The site on this DUF86 domain-containing protein from Bacteroidales posed a problem of mixed chemistry. Its helices presented a greasy patch of methionine, leucine, isoleucine, valine and proline, bordered by acidic side chains, polar groups and the occasional lysine. A nanobody had to cover the patch while giving its charged edges acceptable company.

Target sequence: MREEIRNVGRLEHMLQAINVLLEYRDKYSETDIKNDPILFFGFAKHIEIIGEAAYKLTLEYKAQHKEAPWAPIEKMRHILVHGYYKIDKDSVMQVLKEDIEPLKPIIQKLFDEELEKHKDEI

Starting nanobody: QVQLQESGGGLVAAGGSLRLSCAASGNLSDFRGVGWYRQAPGKERELVASISRDGYTDYADSVKGRFTISRDNAKNTVYLAMASLKPEDTAVYYCAAWSKFGFALLLSDPEFPSYWGQGTQVTVSS

Computed backbone of the complex, before any changes:
């Protein structure tokens, strides 16, 4: 499979994680998320998935699409993976409240464009 | 082009109060967040306080209860009200802003903000 075709799947993984985060954010209070370690790390893991998928996008693709905050997203994954029990829960909650929803239309547009560009190969 | 200009620094006695202002040449509502950082001589620049576009605030542990960040979107200005000042608060204070994403996990990294002011000196005498 060509490396550019794999970008479609990575963008899809980002959208899937974004949609899970937005759906589940609306089901639980901030207090519930912060105080349940399974729930909290479930949210943190989905932020990590977004960052891992962004990391696996080709460098050329990311250079062509600077409307998305690739480097910050990848850095958040690094912090979450290496922070484990030292993670600042208030900062995670602020990311969930303020940053995930604005990311969705950006990644959705990029996914739709890449899917159309490669539809005959998928 | 966005520029940030701090004002309100100066010399103040320990226990005193000071209010810093940060005027933006652009529209503050275009930023996901604005914050104050400080750098004491020989130390790394550190986050002091931040305020998101939606009004969420965060503070360094060393200033909680003494400092208050606020903003006035109509005046395109962010404020840092500083009370109960201590000599260890002596530093150059910088206003900073970040673009369309707040990414609160990254705010402690002084390379994260997109825009910086020139800094204003705060000196607290013992």
């Amino acid at each position: 499979m060509r490396e550019e075709i794999r970008n479609v799947g990575r963008l899809e993984h980002m959208l899937q994680a974004i949609n899970v985060l937005l759906e589940y954010r609306d089901k639980y209070s901030e207090t519930d998320i912060k105080n349940d370690p399974i729930l909290f790390f479930g949210f943190a893991k989905h932020i990590e998935i977004i960052g891992e998928a962004a990391y696996k996008l080709t460098l050329e693709y990311k250079a062509q699409h600077k409307e998305a905050p690739w480097a910050p997203i990848e850095k958040m994954r690094h912090i979450l993976v290496h922070g484990y029990y030292k993670i600042d829960k208030d900062s995670v909650m602020q990311v969930l409240k303020e940053d995930i929803e604005p990311l969705k239309p950006i990644i959705q547009k990029l996914f739709d464009e890449e899917l159309e560009k490669h539809k005959d190969e998928i | 082009q966005v520029q940030l200009q701090e004002s309100g620094g100066g010399l103040v006695a320990a226990g005193g109060s000071l209010r810093l202002s940060c005027a933006a040449s652009g529209n503050l509502s275009d930023f996901r967040g604005v914050g104050w950082y400080r750098q004491a001589p020989g130390k790394e620049r550190e986050l002091v306080a931040s305020i998101s576009r939606d009004g969420y605030t965060d503070y360094a542990d060393s200033v909680k209860g003494r400092f208050t960040i606020s903003r006035d979107n109509a005046k395109n200005t962010v404020y840092l009200a500083m009370a109960s000042l201590k000599p260890e608060d002596t530093a150059v204070y910088y206003c900073a802003a970040w673009s369309k994403f707040g990414f609160a996990l990254l705010l402690s990294d002084p390379e994260f903000p997109s825009y910086w002011g020139q800094g204003t000196q705060v000196t607290v005498s013992s």

Every structure and outcome here came from computation, and none from a lab measurement. Residues are numbered sequentially along each chain, without an antibody numbering scheme.

At the start, the binder's CDR3 laid F101, F103, L105 and L106 across the patch. Its CDR2 sat by the polar edge, with D54 near the target's E98 and D58 near the target's D88. In each round, a script made replacements in the incumbent, the best design up to that point.

## Round 1: G102D/D109P

In CDR3, the backbone of G102 hydrogen-bonded to the target's D99, and D109 formed a salt bridge with the target's K75. Where both were replaced, predicted affinity fell sharply. The variant had no reliable pose. An acid beside the target's D99 could have been repelled, and proline could not keep the salt bridge, but the two effects were inseparable.

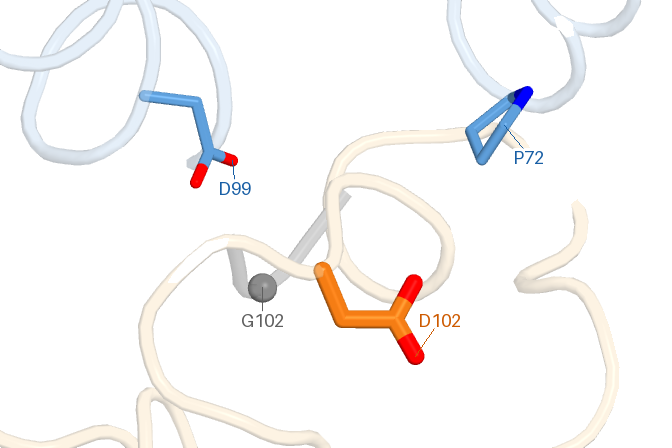
G102D laid onto the earlier pose near target P72 and D99, with the old side chain gray, the new one orange and target residues blue. Here and below, any dashes link polar atoms that lie close in one sampled model; the description keeps to bonds found in a majority of the models.

## Round 2: R32K/S99P

R32 in CDR1 only grazed the target's E98, D99 and P102, while the binder's S99 in CDR3 had no lasting contact. This pair sent predicted binding far below the incumbent's. The complex could not be modelled with confidence. Proline may have distorted the loop, but the old contacts explained little, and either replacement could have been responsible.

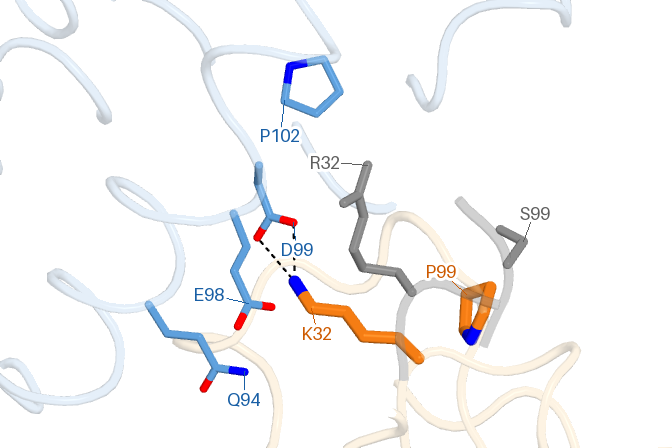
R32K/S99P with target Q94, E98, D99 and P102.

## Round 3: L105Y/D109W

L105 nestled among the target's M76, L80, S91, V92 and V95, and D109 paired with its K75. With two aromatics in their place, the binder was predicted to rank far below the incumbent. No dependable pose emerged. Tyrosine may have been too bulky and polar for the leucine's hollow, while tryptophan gave up the charge pair.

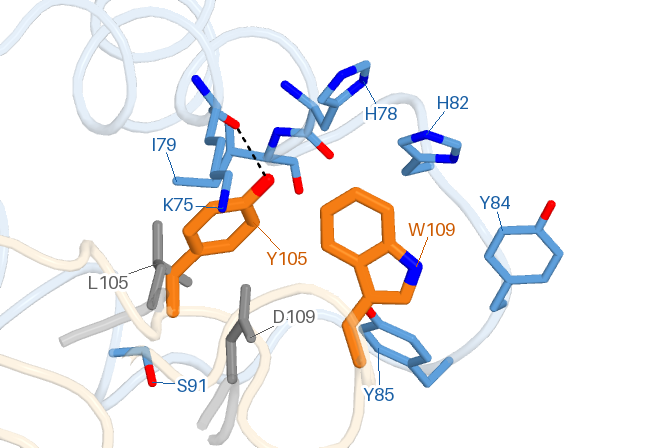
L105Y/D109W with target residues including K75, I79, Y85 and S91.

## Round 4: R32K

This round replaced only R32, with its glancing contacts to the target's E98, D99 and P102. The predicted call was greatly reduced binding, and the pose was again uncertain. Lysine kept the charge but lacked arginine's broad hydrogen-bonding group. Such light contacts did not explain so large a drop, though R32K alone could have accounted for round 2.

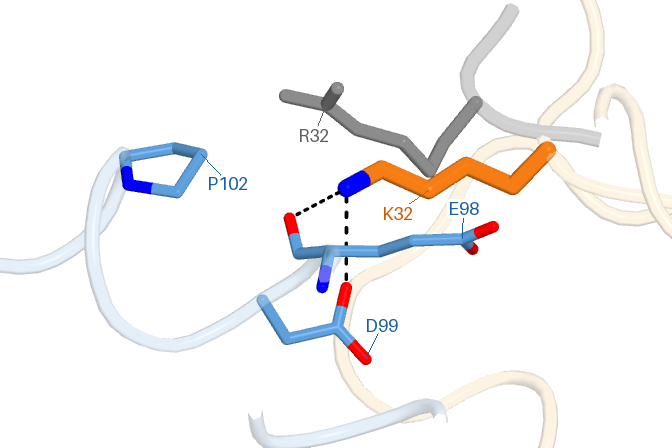
R32K with target E98, D99 and P102.

## Round 5: R32I/A104H

R32 lay at the edge of the interface, and the small A104 in CDR3 rested against the target's S91 and Q94. The computed verdict was a heavy loss, with no trustworthy placement of the binder. Isoleucine removed a positive charge near target acids, and histidine may have crowded the alanine's space. Neither was tested alone.

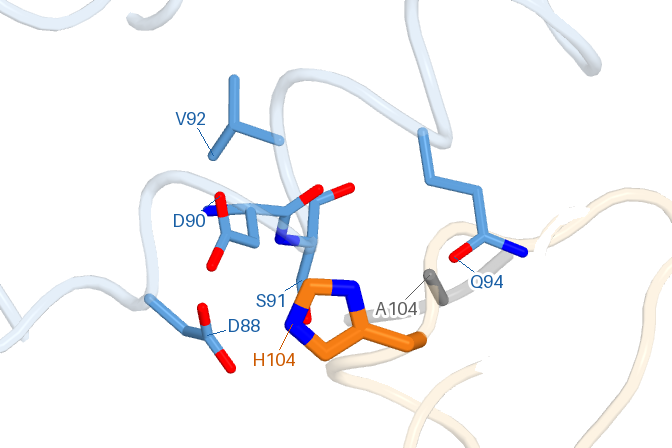
A104H laid onto the earlier pose near target D88, D90, S91, V92 and Q94.

## Round 6: A104L

Here the only change was to A104, whose methyl group touched the target's S91 and Q94. Where leucine took over, modelled affinity dropped steeply. No convincing pose remained. As with histidine, a plausible reading was that the loop ran too close to the helix to fit a larger side chain without moving.

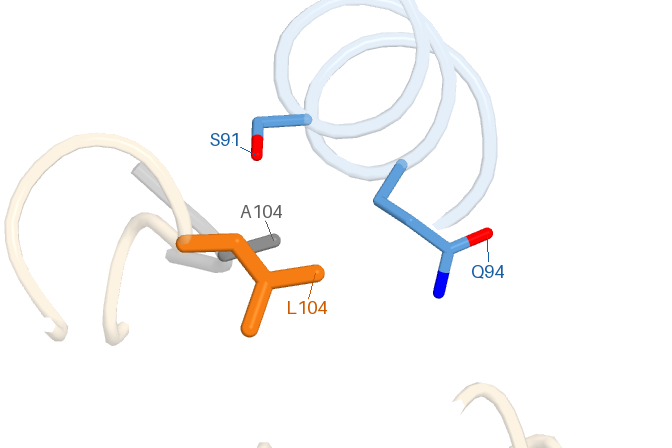
A104L with target S91 and Q94.

## Round 7: S52R/F101Y/L106F

S52 in CDR2 hydrogen-bonded to the target's E98. F101 lay against the target's P69, D99, P102, L103 and I106, and L106 against its P72, K75 and M76. The three replacements put predicted binding far down on the incumbent, and left the pose unresolved. Each enlarged a residue already in contact, so crowding was plausible, though no single culprit could be named.

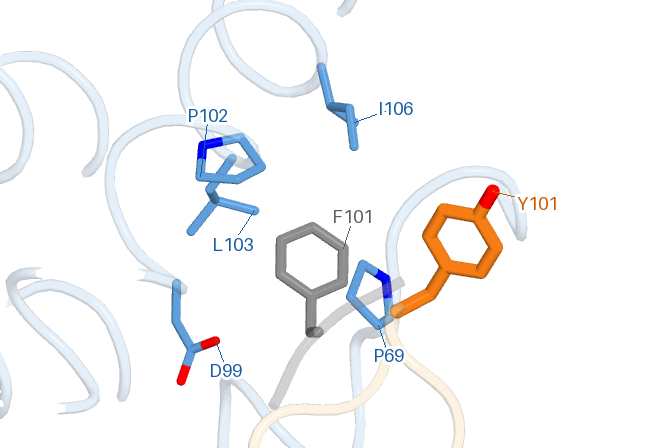
F101Y with target P69, D99, P102, L103 and I106.

## Round 8: D58N/S114D

D58 sat close to the like-charged D88 of the target, while S114 in CDR3 made no steady contact. With D58N/S114D, the binder was predicted to rank above the incumbent, and it took over that role.

N58 hydrogen-bonded to the target's Q94, and D114 remained out of contact. Swapping an acid for its neutral amide probably relieved repulsion while keeping a polar group available, although an indirect contribution from D114 could not be excluded.

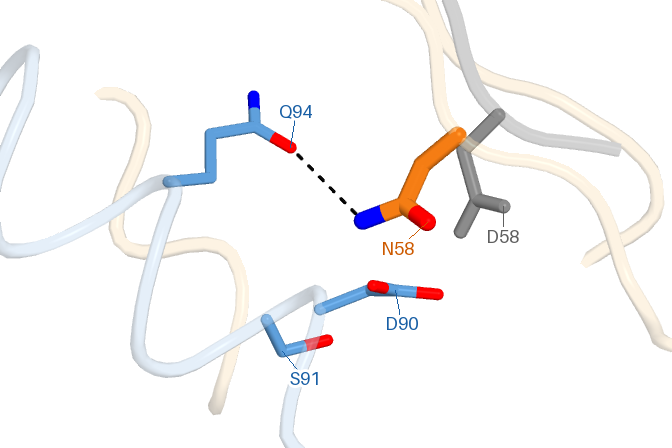
D58N with target D90, S91 and Q94.

## Round 9: F103I

The ring of the binder's F103 covered the target's P69, P72, M76 and D99, and its backbone hydrogen-bonded to that D99. The predicted call for isoleucine was reduced binding.

I103 kept only the target's P72 and M76. Nearby hydrogen bonds rearranged, and L105 lost touch with the target's V92. A branched side chain apparently could not span the surface that the flat ring had covered.

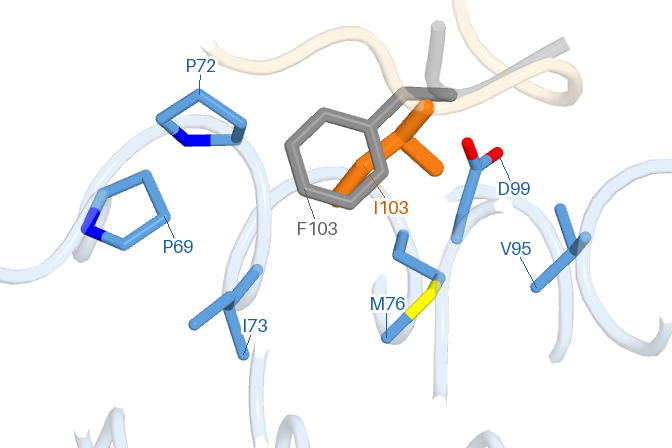
F103I with target P69, P72, I73, M76, V95 and D99.

## Round 10: Y56S

Y56 in CDR2 leaned on the target's Q94, K97 and E98. The computed verdict on serine was neutral, so the incumbent kept its tyrosine.

S56 still touched Q94 and now hydrogen-bonded to K97 and E98, while the binder's D54 settled against E98. On this polar edge, new hydrogen bonds seemed to make up for the lost ring.

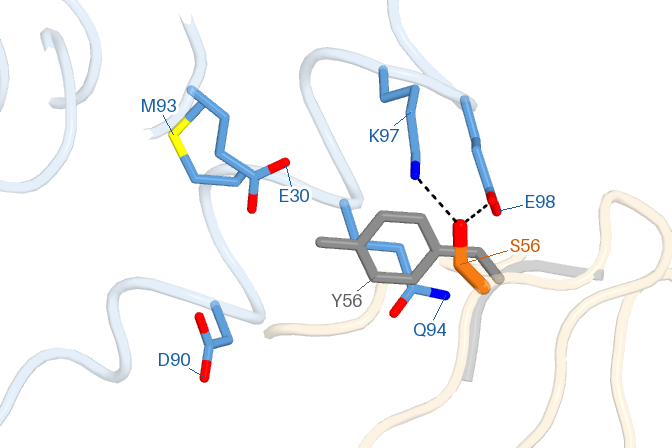
Y56S with target residues including Q94, K97 and E98.

## Round 11: N58S/F101G

N58 hydrogen-bonded to the target's Q94, and F101 covered the patch around the target's P69, L103 and I106. Where both were trimmed, predicted affinity slipped.

S58 just brushed the target's D90, and G101 made no steady contact. The backbone bond to the target's D99 moved from G102 and F103 to A104. Losing the ring's buried surface was a likely cost, but it came together with the loss of the amide.

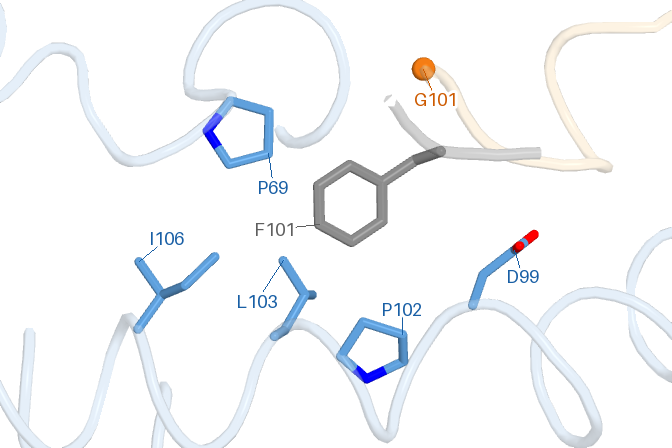
F101G with target P69, D99, P102, L103 and I106.

## Round 12: R32K/G102S/D114S

In this incumbent, R32 hydrogen-bonded to the backbone of the target's E98, the backbone of G102 bonded to the target's D99, and D114 had no regular partner. This trio took predicted binding down relative to the incumbent.

K32 only skimmed the target's E98 and P102. S102 kept the backbone bond and added a hydrogen bond to E98, and S114 stayed clear of the target. Losing arginine's bond may have outweighed serine's addition, but the contacts did not settle the cause.

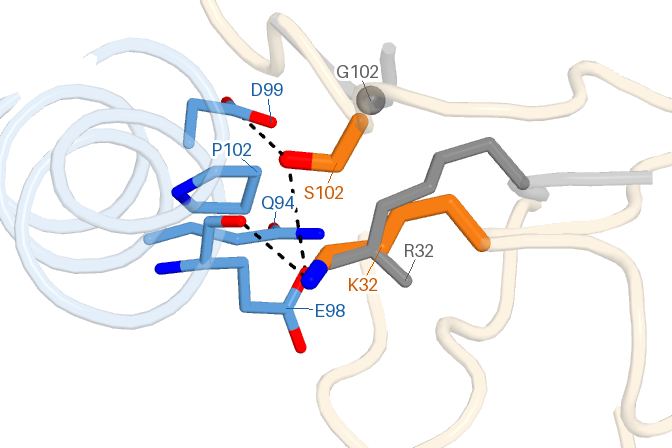
G102S and R32K with target Q94, E98, D99 and P102.

## Round 13: Y56T/A104L

Y56 lay along the target's Q94, K97 and E98, and A104 against its S91 and Q94. With Y56T/A104L, the binder was expected to rank far below the incumbent.

The pose shifted. T56 hydrogen-bonded to Q94, and L104 reached the target's M76, I79, L80, V92 and V95, much of the surface that L105 had occupied. The binder's R53 gained a salt bridge to E98, but R32, S52 and N58 lost their earlier hydrogen bonds. Together with round 6, this suggested that leucine could not fit without disturbing the interface.

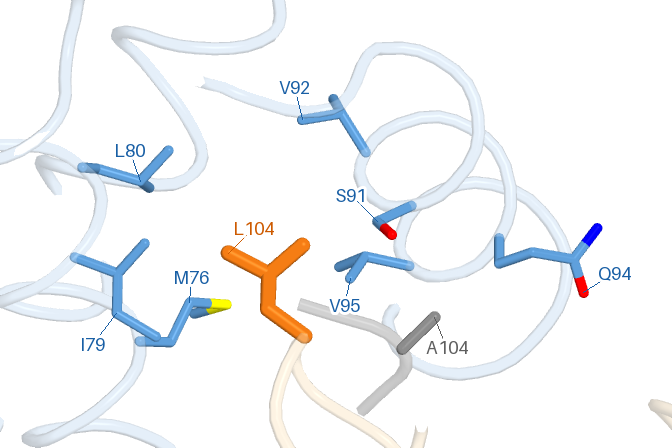
A104L with target M76, I79, L80, S91, V92, Q94 and V95.

## Round 14: S108R

S108 in CDR3 had no consistent contact with the target. The predicted call for arginine was enhanced binding, and this variant became the incumbent.

R108 formed a salt bridge with the target's D88 and a hydrogen bond to its S91. N58 and the backbone of A104 also bonded to S91, although G102 lost its bond to the target's D99. The long cationic side chain probably helped by reaching an acid that serine had left unpaired.

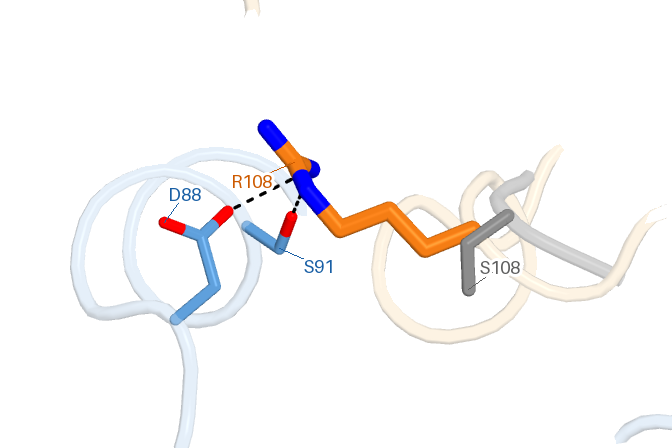
S108R with target D88 and S91.

## Round 15: Y56S/L106A

Y56 now hydrogen-bonded to the target's E30 and touched its Q94 and K97, while L106 rested on its P72, K75 and M76. The computed verdict was a large loss.

S56 kept Q94 and bonded to E98, but A106 reached only K75. Since Y56S had been neutral in an earlier background, suspicion fell on the nonpolar contact that alanine gave up.

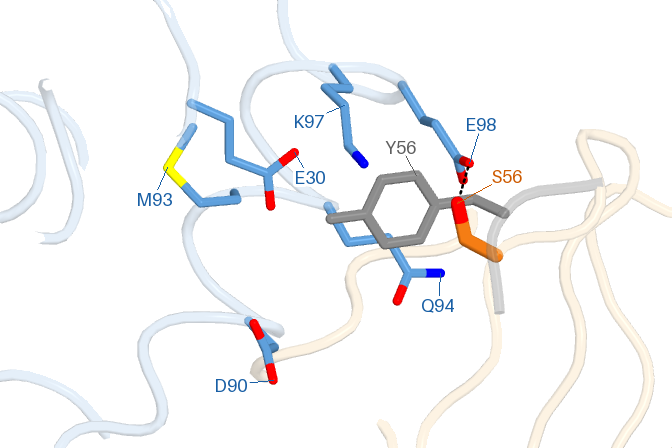
Y56S with target residues including E30, Q94, K97 and E98.

## Round 16: R32K/D54L/Y56S

R32 was back to brushing the target's E98 and P102, D54 sat near the like-charged E98, and Y56 met the target's E30, Q94 and K97. Where all three were replaced, predicted affinity climbed, making this the new incumbent.

K32 formed a salt bridge with the target's D99. L54 lay against E98, S56 hydrogen-bonded to it, and N58 traded the target's Q94 for its D88. Removing the acid beside E98 plausibly eased repulsion, but no replacement could take sole credit. Lysine at 32 had featured in losses before, so its effect apparently depended on its surroundings.

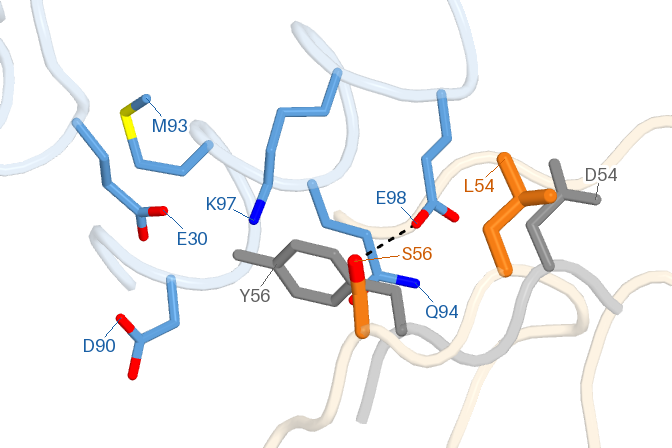
Y56S and D54L with target residues including E30, Q94, K97 and E98.

## Round 17: R53S/L106V

R53 in CDR2 had no stable contact, and L106 lay against the target's P72 and K75. This pair left predicted binding far below the incumbent's.

S53 likewise stayed out of contact, and V106 kept only K75. The salt bridge from K32 to the target's D99 disappeared, as did the bond from R108 to the target's S91. Valine may have been too short, though removing a positive charge near an acidic surface could also have mattered.

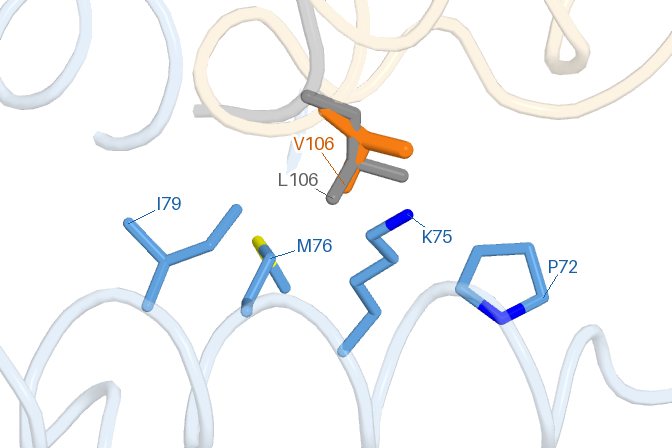
L106V with target P72, K75, M76 and I79.

## Round 18: L106V

This time L106, with its contacts to the target's P72 and K75, was replaced by itself. With valine there, the binder was predicted to rank far below the incumbent.

V106 again lost P72, and R108 again lost its bond to the target's S91. L106V was thus enough for a large drop without R53S. Like alanine, valine seemed to lack the reach to cover the target's proline.

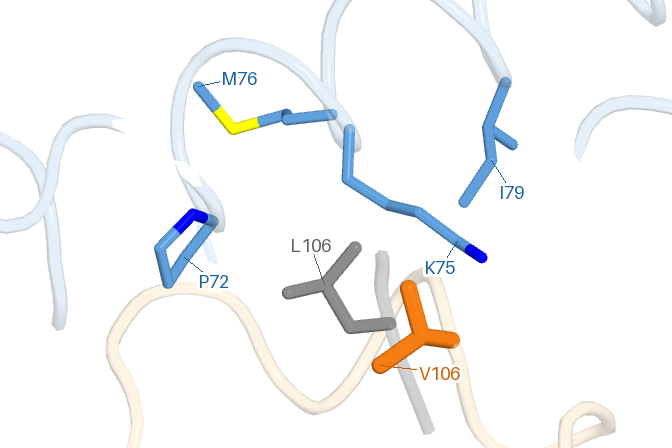
L106V on its own, with target P72, K75, M76 and I79.

## What this target wanted

The best design was the one from round 16, carrying R32K/D54L/Y56S/D58N/S108R/S114D. It had a confidently modelled interface and was predicted to bind far better than the starting nanobody.

Final nanobody: QVQLQESGGGLVAAGGSLRLSCAASGNLSDFKGVGWYRQAPGKERELVASISRLGSTNYADSVKGRFTISRDNAKNTVYLAMASLKPEDTAVYYCAAWSKFGFALLLRDPEFPDYWGQGTQVTVSS

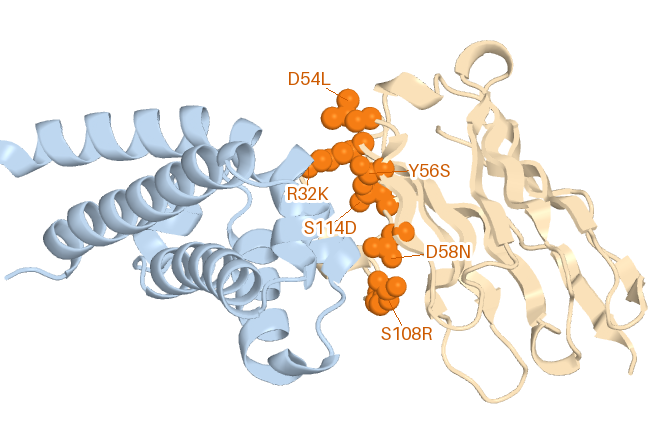
The final complex, with the target pale blue, the binder pale orange and side chains that differ from the start as orange spheres.

The predictions favored leaving the nonpolar core of CDR3 intact. The clearest cases were an aromatic ring at binder position 103 over the target's P69, P72 and M76, a small alanine at 104, and leucine at 106 against the target's P72 and K75. F101, L105 and the salt bridge from D109 to the target's K75 also looked worth keeping, though they were only ever replaced in combinations.

Around that core, the predictions favored complementing the target's acids. Arginine at binder position 108, paired with the target's D88, was the one gain isolated to a single replacement. The other gains came with neutral residues in place of binder acids: asparagine at 58 near the target's D88, and leucine at 54 beside its E98. Serines at 52 and 56 supplied hydrogen bonds to that glutamate, although tyrosine had done about as well at 56. Lysine at 32 paired with the target's D99 in the final design, but was costly when introduced alone at the start.

The changes to avoid, by these predictions, were adding bulk at 104, shortening 106, giving up the ring at 103 and, more tentatively, placing acids opposite the target's acidic edge.